# Redesigning a minibinder for a Nocardia DUF4351 protein

The target is a DUF4351 domain-containing protein from Nocardia.

Target sequence: MASPTYRDDWVDGLLDQGRAEGEARGEAKMLLRALVARGFVVSDDLRTRILSTSDTEQLEAWMDKAAVADSLDVVFGD

Starting binder: MSEEEELEELKEKVAEKIVEYIQEETNKMARFAYRLASSRKGRGLRVEKLEDLFEDSFEDYVESVREAIKKIFEELED

Structure prediction before any mutation:
């Protein structure tokens, strides 16, 4: 494109993408650290699942459960 | 007045929105840490341990967001 347009919609899209990626990475790391700090043993498979999750709604749902859960099955199971 | 000035104003507006996004995410993480400290299940997560965990996770989060934003600006400039 010879003259890119800095339109609000296009910029908002780029910002939203960057925000979502950053939020997902930060929330995944915080969740993982919290689980370890609570004394859970986090398998390599679960660690990979958490760190590769990009859906922040899913991550935040897991975080809500992780704050009070007695087991990993309660957080990541059914 | 100039195209350079318009681009700089756009960059500053984008930076301000990114700071707002970081602040919102920091508040989410702080609420999560508070829930961990408040639940009886978080006995091994004393306030001072949670502060250390939060600070480490926050630094990682900010760097992740900054790198994602940096990639977006690099794509704008080619």
């Amino acid at each position: 494109m010879a003259s890119p347009t800095y339109r609000d919609d296009w910029v908002d899209g780029l910002l939203d993408q960057g925000r979502a990626e950053g939020e997902a990475r930060g929330e995944a790391k915080m969740l993982l650290r919290a689980l370890v700090a609570r004394g859970f043993v986090v398998s390599d498979d679960l660690r990979t699942r958490i760190l590769s999750t990009s859906d922040t709604e899913q991550l935040e749902a897991w975080m809500d459960k992780a704050a009070v859960a007695d087991s990993l099955d309660v957080v990541f199971g059914d | 007045m100039s195209e350079e000035e318009e681009l700089e104003e756009l960059k500053e507006k984008v930076a301000e929105k990114i700071v707002e996004y970081i602040q919102e995410e920091t508040n989410k993480m702080a609420r999560f840490a508070y829930r961990l400290a408040s639940s009886r299940k978080g006995r091994g997560l004393r306030v001072e341990k949670l502060e250390d965990l939060f600070e480490d996770s926050f630094e990682d989060y900010v760097e992740s967001v900054r790198e994602a934003i940096k990639k977006i600006f690099e794509e704008l400039e080619d």

All structures and binding changes here are a model's predictions, not lab measurements.

## Round 1: Y21D+G42Y+L53V

Y21D+G42Y+L53V scores below the starting design, which remains the incumbent. The swaps fall in the binder's first helix, connecting loop and second helix, respectively. Neither design can be placed reliably on the target, so no contacts explain the drop.

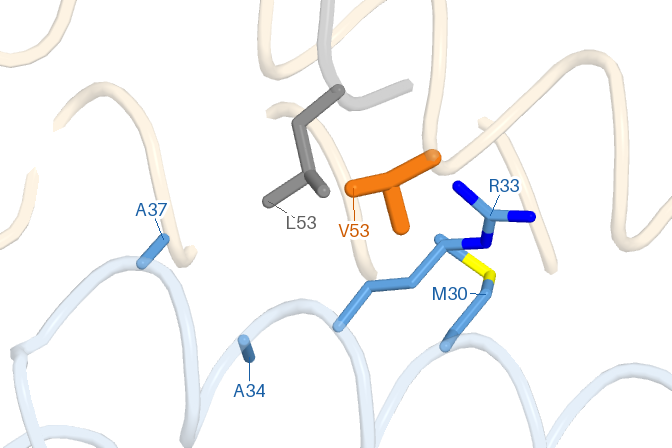
Binder swap L53V near target M30, R33, A34 and A37, with the old side chain gray, the new one orange and target residues blue. In every panel, a dashed line is a polar contact in that particular model; the text follows the consensus of the predictions, so the two can differ.

## Round 2: K41Q+L45I+K49T

K41Q+L45I+K49T is predicted to bind far better and becomes the incumbent. The binder now settles into a definite position. In its loop, Q41 rests against target R38 and V68 and hydrogen-bonds to D70 and the V68 backbone. Binder I45 meets target A37, which T49 grazes from the second helix.

Removing two lysines may ease repulsion near target R38, though no swap can be credited alone.

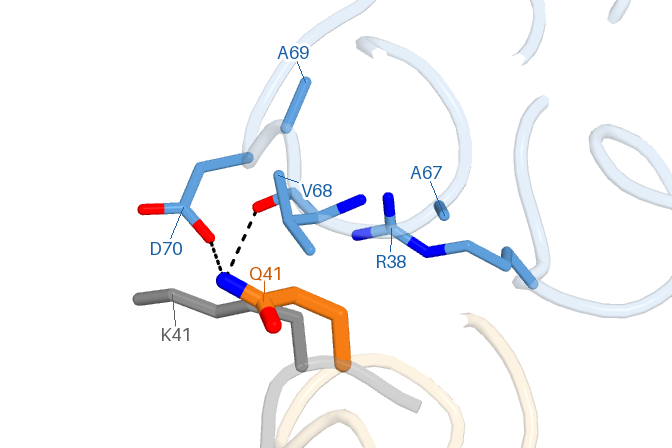
Binder swap K41Q among target R38, V68 and D70.

## Round 3: M29F+S64V

M29F+S64V is predicted to be harmful and is dropped. In the first helix, F29 keeps methionine's contacts with target G26 and M30 and adds E27. In the second, V64 sits against target E21, G22 and R25, which serine only brushed. These fuller contacts don't explain the loss.

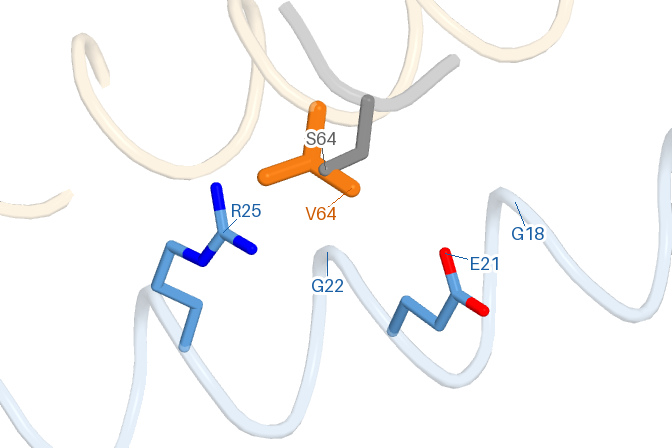
Binder swap S64V beside target G18, E21, G22 and R25.

## Round 4: M29F+A33I

M29F+A33I scores above the incumbent, and both swaps are kept. Binder F29 again covers target G26, E27 and M30. One helical turn along, I33 presses on that same methionine, which alanine hardly reached.

Better burial of target M30 is a plausible cause. Since round 3 also had F29, its companion swaps account for the difference between the two results.

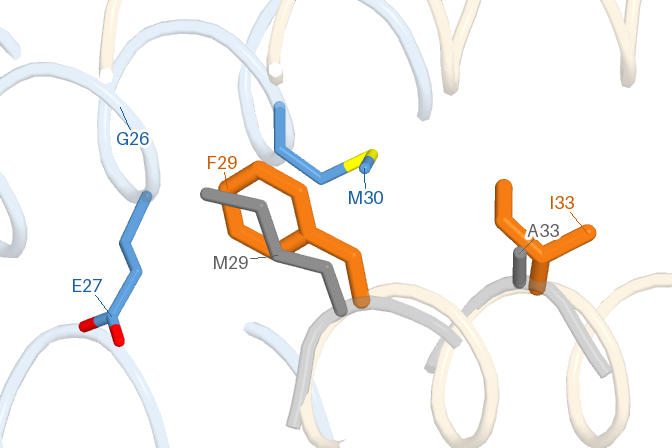
Binder swaps M29F+A33I with target G26, E27 and M30.

## Round 5: L10W+Y21E+I33V

L10W+Y21E+I33V is predicted to bind worse, so the incumbent stays. Binder Y21 lay against target L15 and R19 and hydrogen-bonded to D16. Glutamate forms a salt bridge with R19, but leaves L15 and puts a negative charge beside D16. Binder E24 also loses its own bridge to that arginine.

Elsewhere on the first helix, V33 scarcely reaches target M30, while W10 still touches target V11. Thinner packing and repulsion may both contribute.

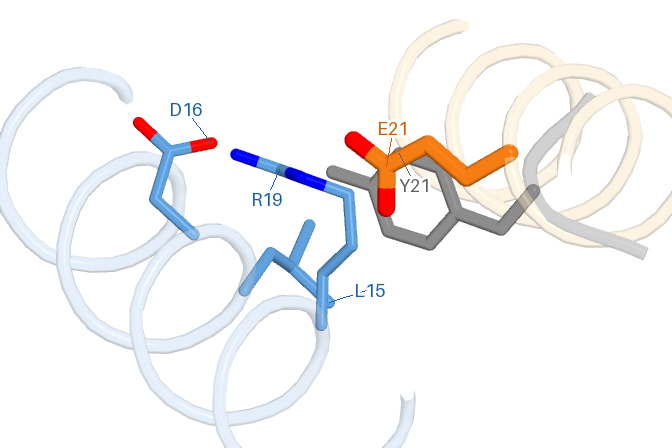
Binder swap Y21E near target L15, D16 and R19.

## Round 6: Y61V

Y61V alone is predicted to be deleterious and is discarded. This second-helix tyrosine lies over target G22 and E23, whereas valine makes no consistent contact. Glycine leaves a shallow hollow on a helix, and a broad ring probably fills it better than a short, branched side chain.

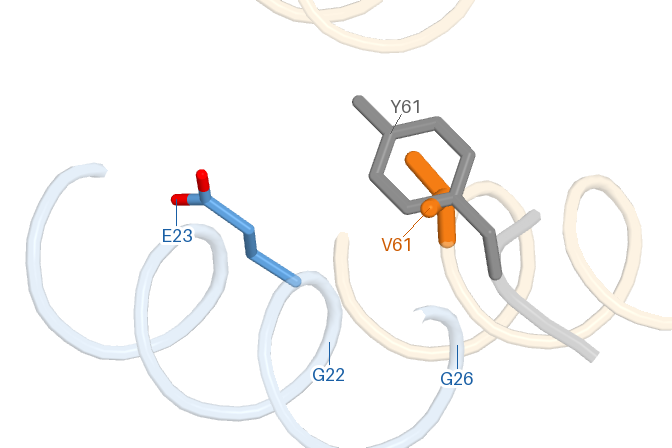
Binder swap Y61V opposite target G22, E23 and G26.

## Round 7: K13N+S39F+E75L

K13N+S39F+E75L scores far below the incumbent, and the binder's placement becomes uncertain. Previously, binder K13 formed a salt bridge with target D12, loop residue S39 hydrogen-bonded to the target's A67 backbone, and binder E75 touched target W10. Asparagine lacks the charge and phenylalanine lacks the hydroxyl, so either loss could matter.

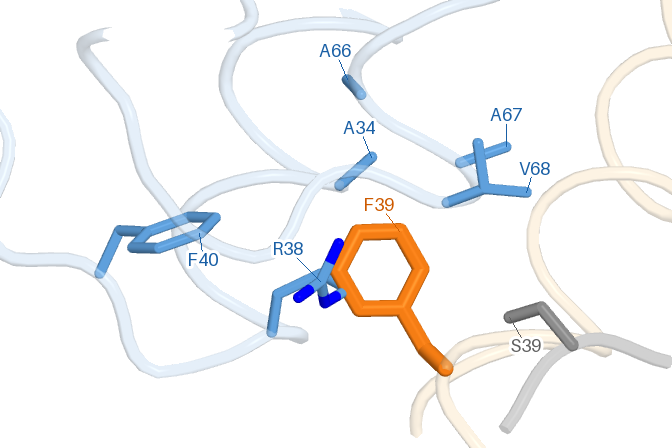
Binder swap S39F, overlaid on the earlier design's pose, near target A34, R38, A67 and V68.

## Round 8: S57P

S57P is predicted to bind far worse. The second-helix serine nestles against target M30 and hydrogen-bonds to R33, while the proline variant has no dependable binding geometry. Proline lacks the backbone hydrogen a helix needs, and its ring may also crowd this close approach to the target.

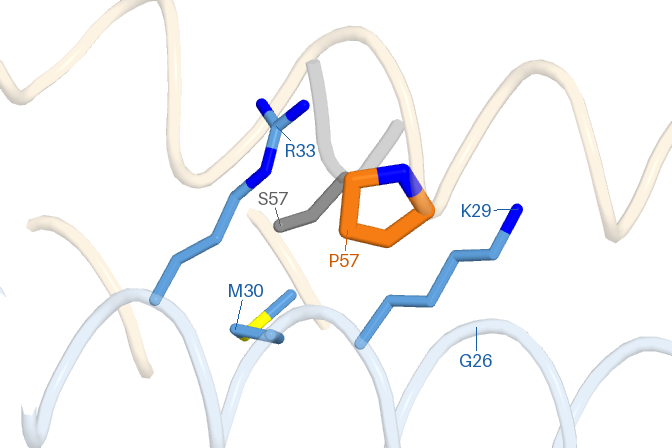
Binder swap S57P facing target G26, K29, M30 and R33.

## Round 9: L10N+S57V

L10N+S57V is predicted to be very harmful. Binder L10 had touched target V11, and binder S57 had met target M30 and R33, but the new complex is too uncertain to read. Asparagine is a poor partner for a nonpolar patch, and valine may be too bulky at binder position 57.

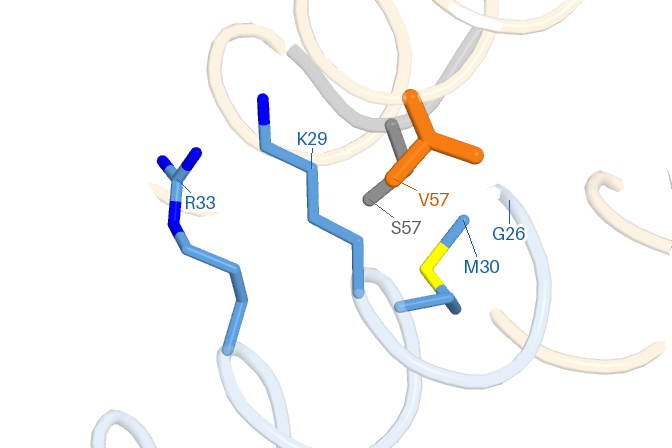
Binder swap S57V alongside target G26, K29, M30 and R33.

## Round 10: V14A+S39Q

With V14A+S39Q, the design scores far below the incumbent and no longer docks convincingly. Alanine shortens a first-helix side chain that touched target L15. Glutamine can hydrogen-bond, but may be too long to reproduce serine's bond to the target's A67 backbone. Both replacements of binder S39 so far accompany large losses, though neither comes alone.

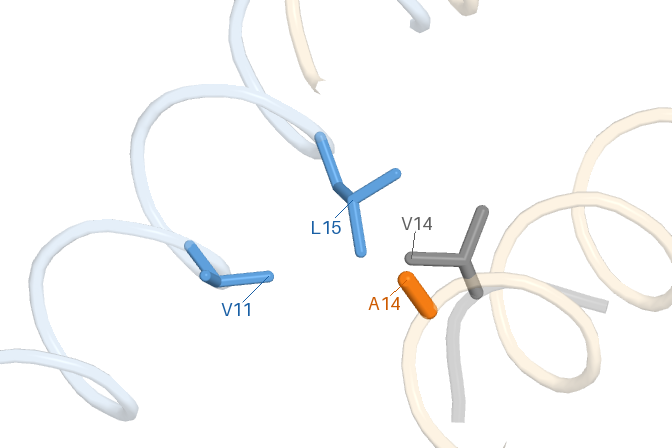
Binder swap V14A, overlaid on the earlier design's pose, with target V11 and L15.

## Round 11: Q41M+I45L+D56E

Q41M+I45L+D56E is predicted to be strongly deleterious, leaving no trustworthy placement. Methionine cannot reproduce the side-chain hydrogen bonds from binder Q41 to target V68 and D70, making it a natural suspect. However, the other swaps also alter contact residues: binder I45 touched target A37, and binder D56 touched target R33.

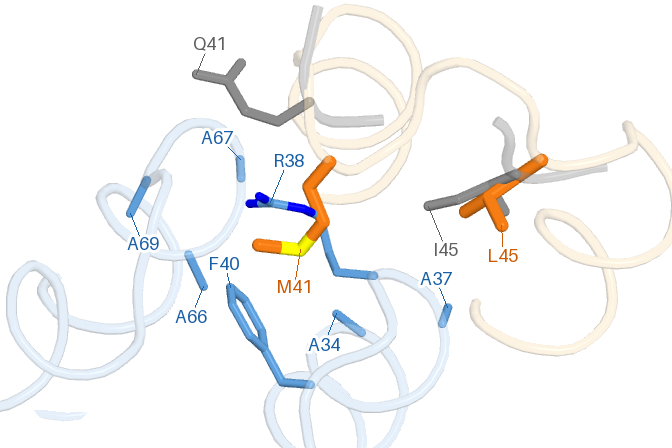
Binder swaps Q41M+I45L, overlaid on the earlier design's pose, near target A37, R38, A67 and A69.

## Round 12: L10F+S57E

L10F+S57E scores far below the incumbent, which is still the round 4 design. The new contacts cannot be assigned with confidence. Phenylalanine enlarges the residue that met target V11. Glutamate might seem a good match for target R33, serine's hydrogen-bond partner, but there may be too little room beside target M30.

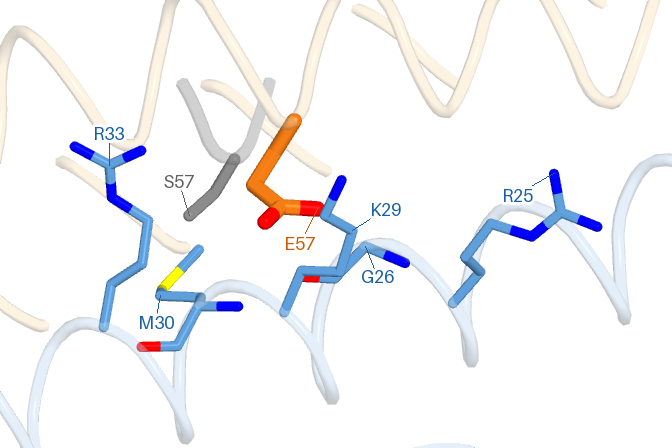
Binder swap S57E among target G26, K29, M30 and R33.

## Round 13: E25Q+S57G

E25Q+S57G is predicted to be beneficial and is carried forward. On the first helix, E25 sat near three target acids: E23, E27 and E60. Neutral glutamine keeps contact with E23 without the repulsion.

Binder G57 gives up serine's hydrogen bond and only skims target G26, K29 and M30, while binder D56 gains a salt bridge to target R33. Charge relief, an easier fit between helices, or both could explain the gain.

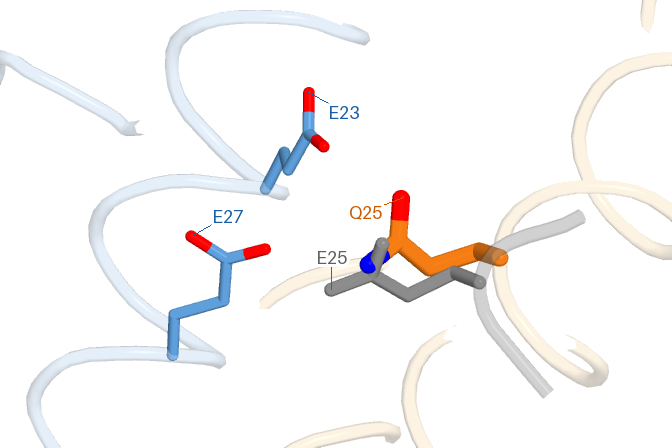
Binder swap E25Q next to target E23 and E27.

## Round 14: L53V

L53V is predicted to bind better and joins the incumbent. On the second helix, leucine touched target M30, R33 and A34, while valine keeps the first two. No new contact explains the gain, though a smaller residue may fit more comfortably. The same swap was part of the losing set in round 1, so a group's result need not hold for each member.

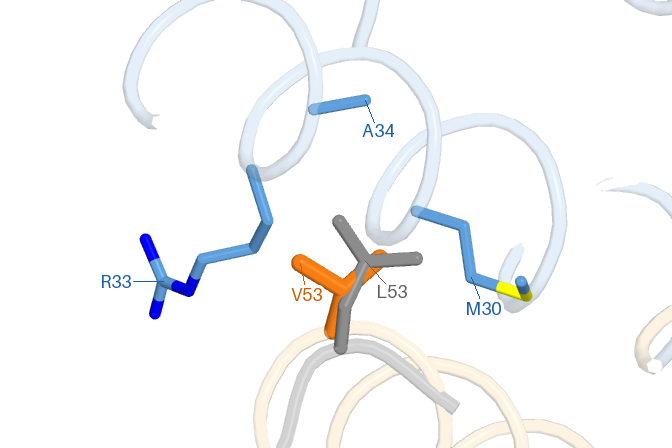
Binder swap L53V against target M30, R33 and A34.

## Round 15: K13R

K13R is predicted to be neutral, and lysine stays. Both first-helix side chains form salt bridges with target D8 and D12. Arginine adds packing against target D8 and V11 to no clear benefit, suggesting that the shared positive charge is what counts.

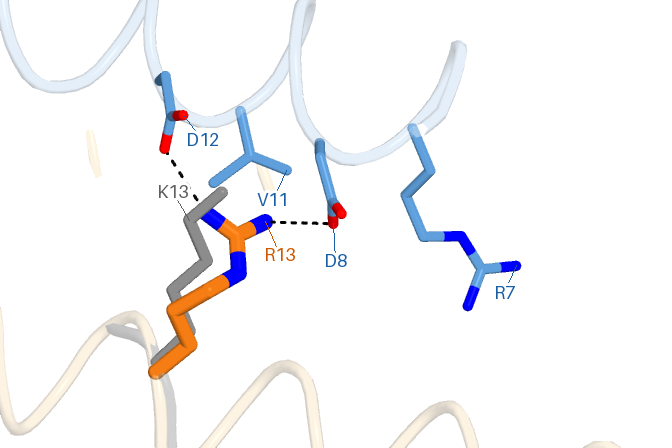
Binder swap K13R with target D8, V11 and D12.

## Round 16: D60A+S64V+A68T

D60A+S64V+A68T scores above the incumbent and replaces it. Along the second helix, A60 gives up a salt bridge to target K29 but rests against it and R25. Binder V64 trades hydrogen bonds to the target's G18 and G22 backbone for packing against E21, G22 and R25. Binder T68 sits more fully on target G18.

Compact side chains may suit this glycine-rich stretch. S64V was in a losing pair in round 3, so its value may depend on its neighbors.

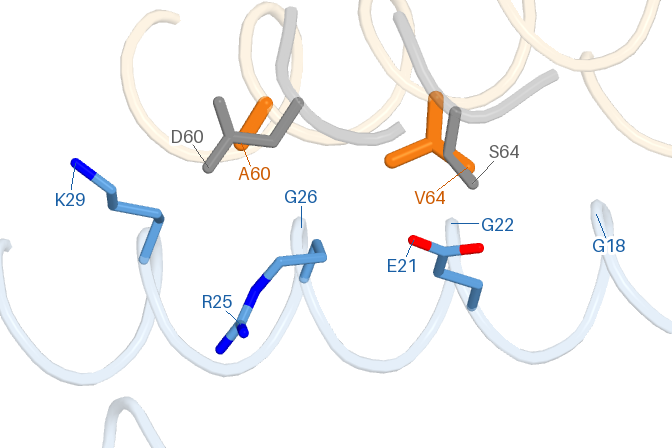
Binder swaps D60A+S64V along target E21, G22, R25 and K29.

## Round 17: L10A+D52E+F58L

L10A+D52E+F58L is predicted to be harmful and is not kept. Binder L10 had touched target R7, D8 and V11, and alanine holds none of them. On the second helix, E52 retains the salt bridge to target R33 but not the packing, and L58 loses a faint contact with target M30. Reduced packing is a likely cause.

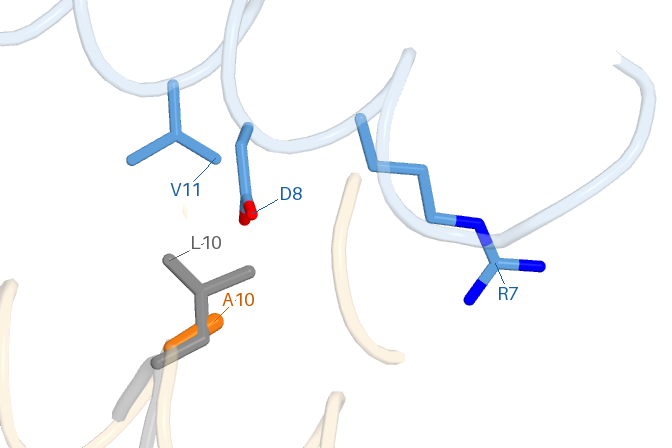
Binder swap L10A near target R7, D8 and V11.

## The final design

The round 16 design is the best overall. It carries E25Q+M29F+A33I+K41Q+L45I+K49T+L53V+S57G+D60A+S64V+A68T, has a confidently modelled interface, and is predicted to bind far better than the start.

Final binder: MSEEEELEELKEKVAEKIVEYIQEQTNKFARFIYRLASSRQGRGIRVETLEDVFEDGFEAYVEVVRETIKKIFEELED

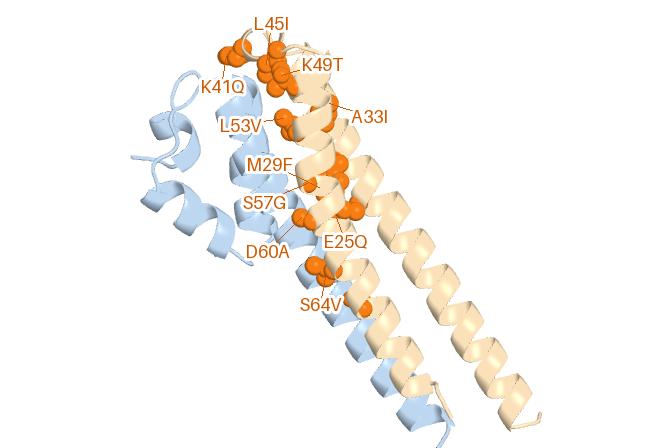
The final complex, with the target pale blue, the binder pale orange and side chains that differ from the start as orange spheres.

## What this target wants

Along the target's helix from G18 to A34, the predictions favor compact binder residues: valine at 53 and 64, glycine at 57, alanine at 60 and threonine at 68. Beside them, they favor larger side chains, with binder Y61 over target G22 and binder F29 and F32 around target M30. Binder L10 and Y21 cover target V11 and L15, respectively.

In the binder's loop, the favored designs keep S39 and Q41 to hydrogen-bond with target A67, V68 and D70, plus I45 against target A37. They also match charge locally: a positive residue at binder 13 for target D8 and D12, a neutral one at binder 25 near target E23 and E27, and acids at binder 52 and 56 for target R33.

The predictions argue against proline or bulkier replacements at binder 57, an acid at 21, shrinking Y61, and replacing L10, S39 or Q41. The evidence is firmest for L53V, S57P, Y61V and K13R, each tested alone. The rest is inferred from grouped swaps and modelled contacts.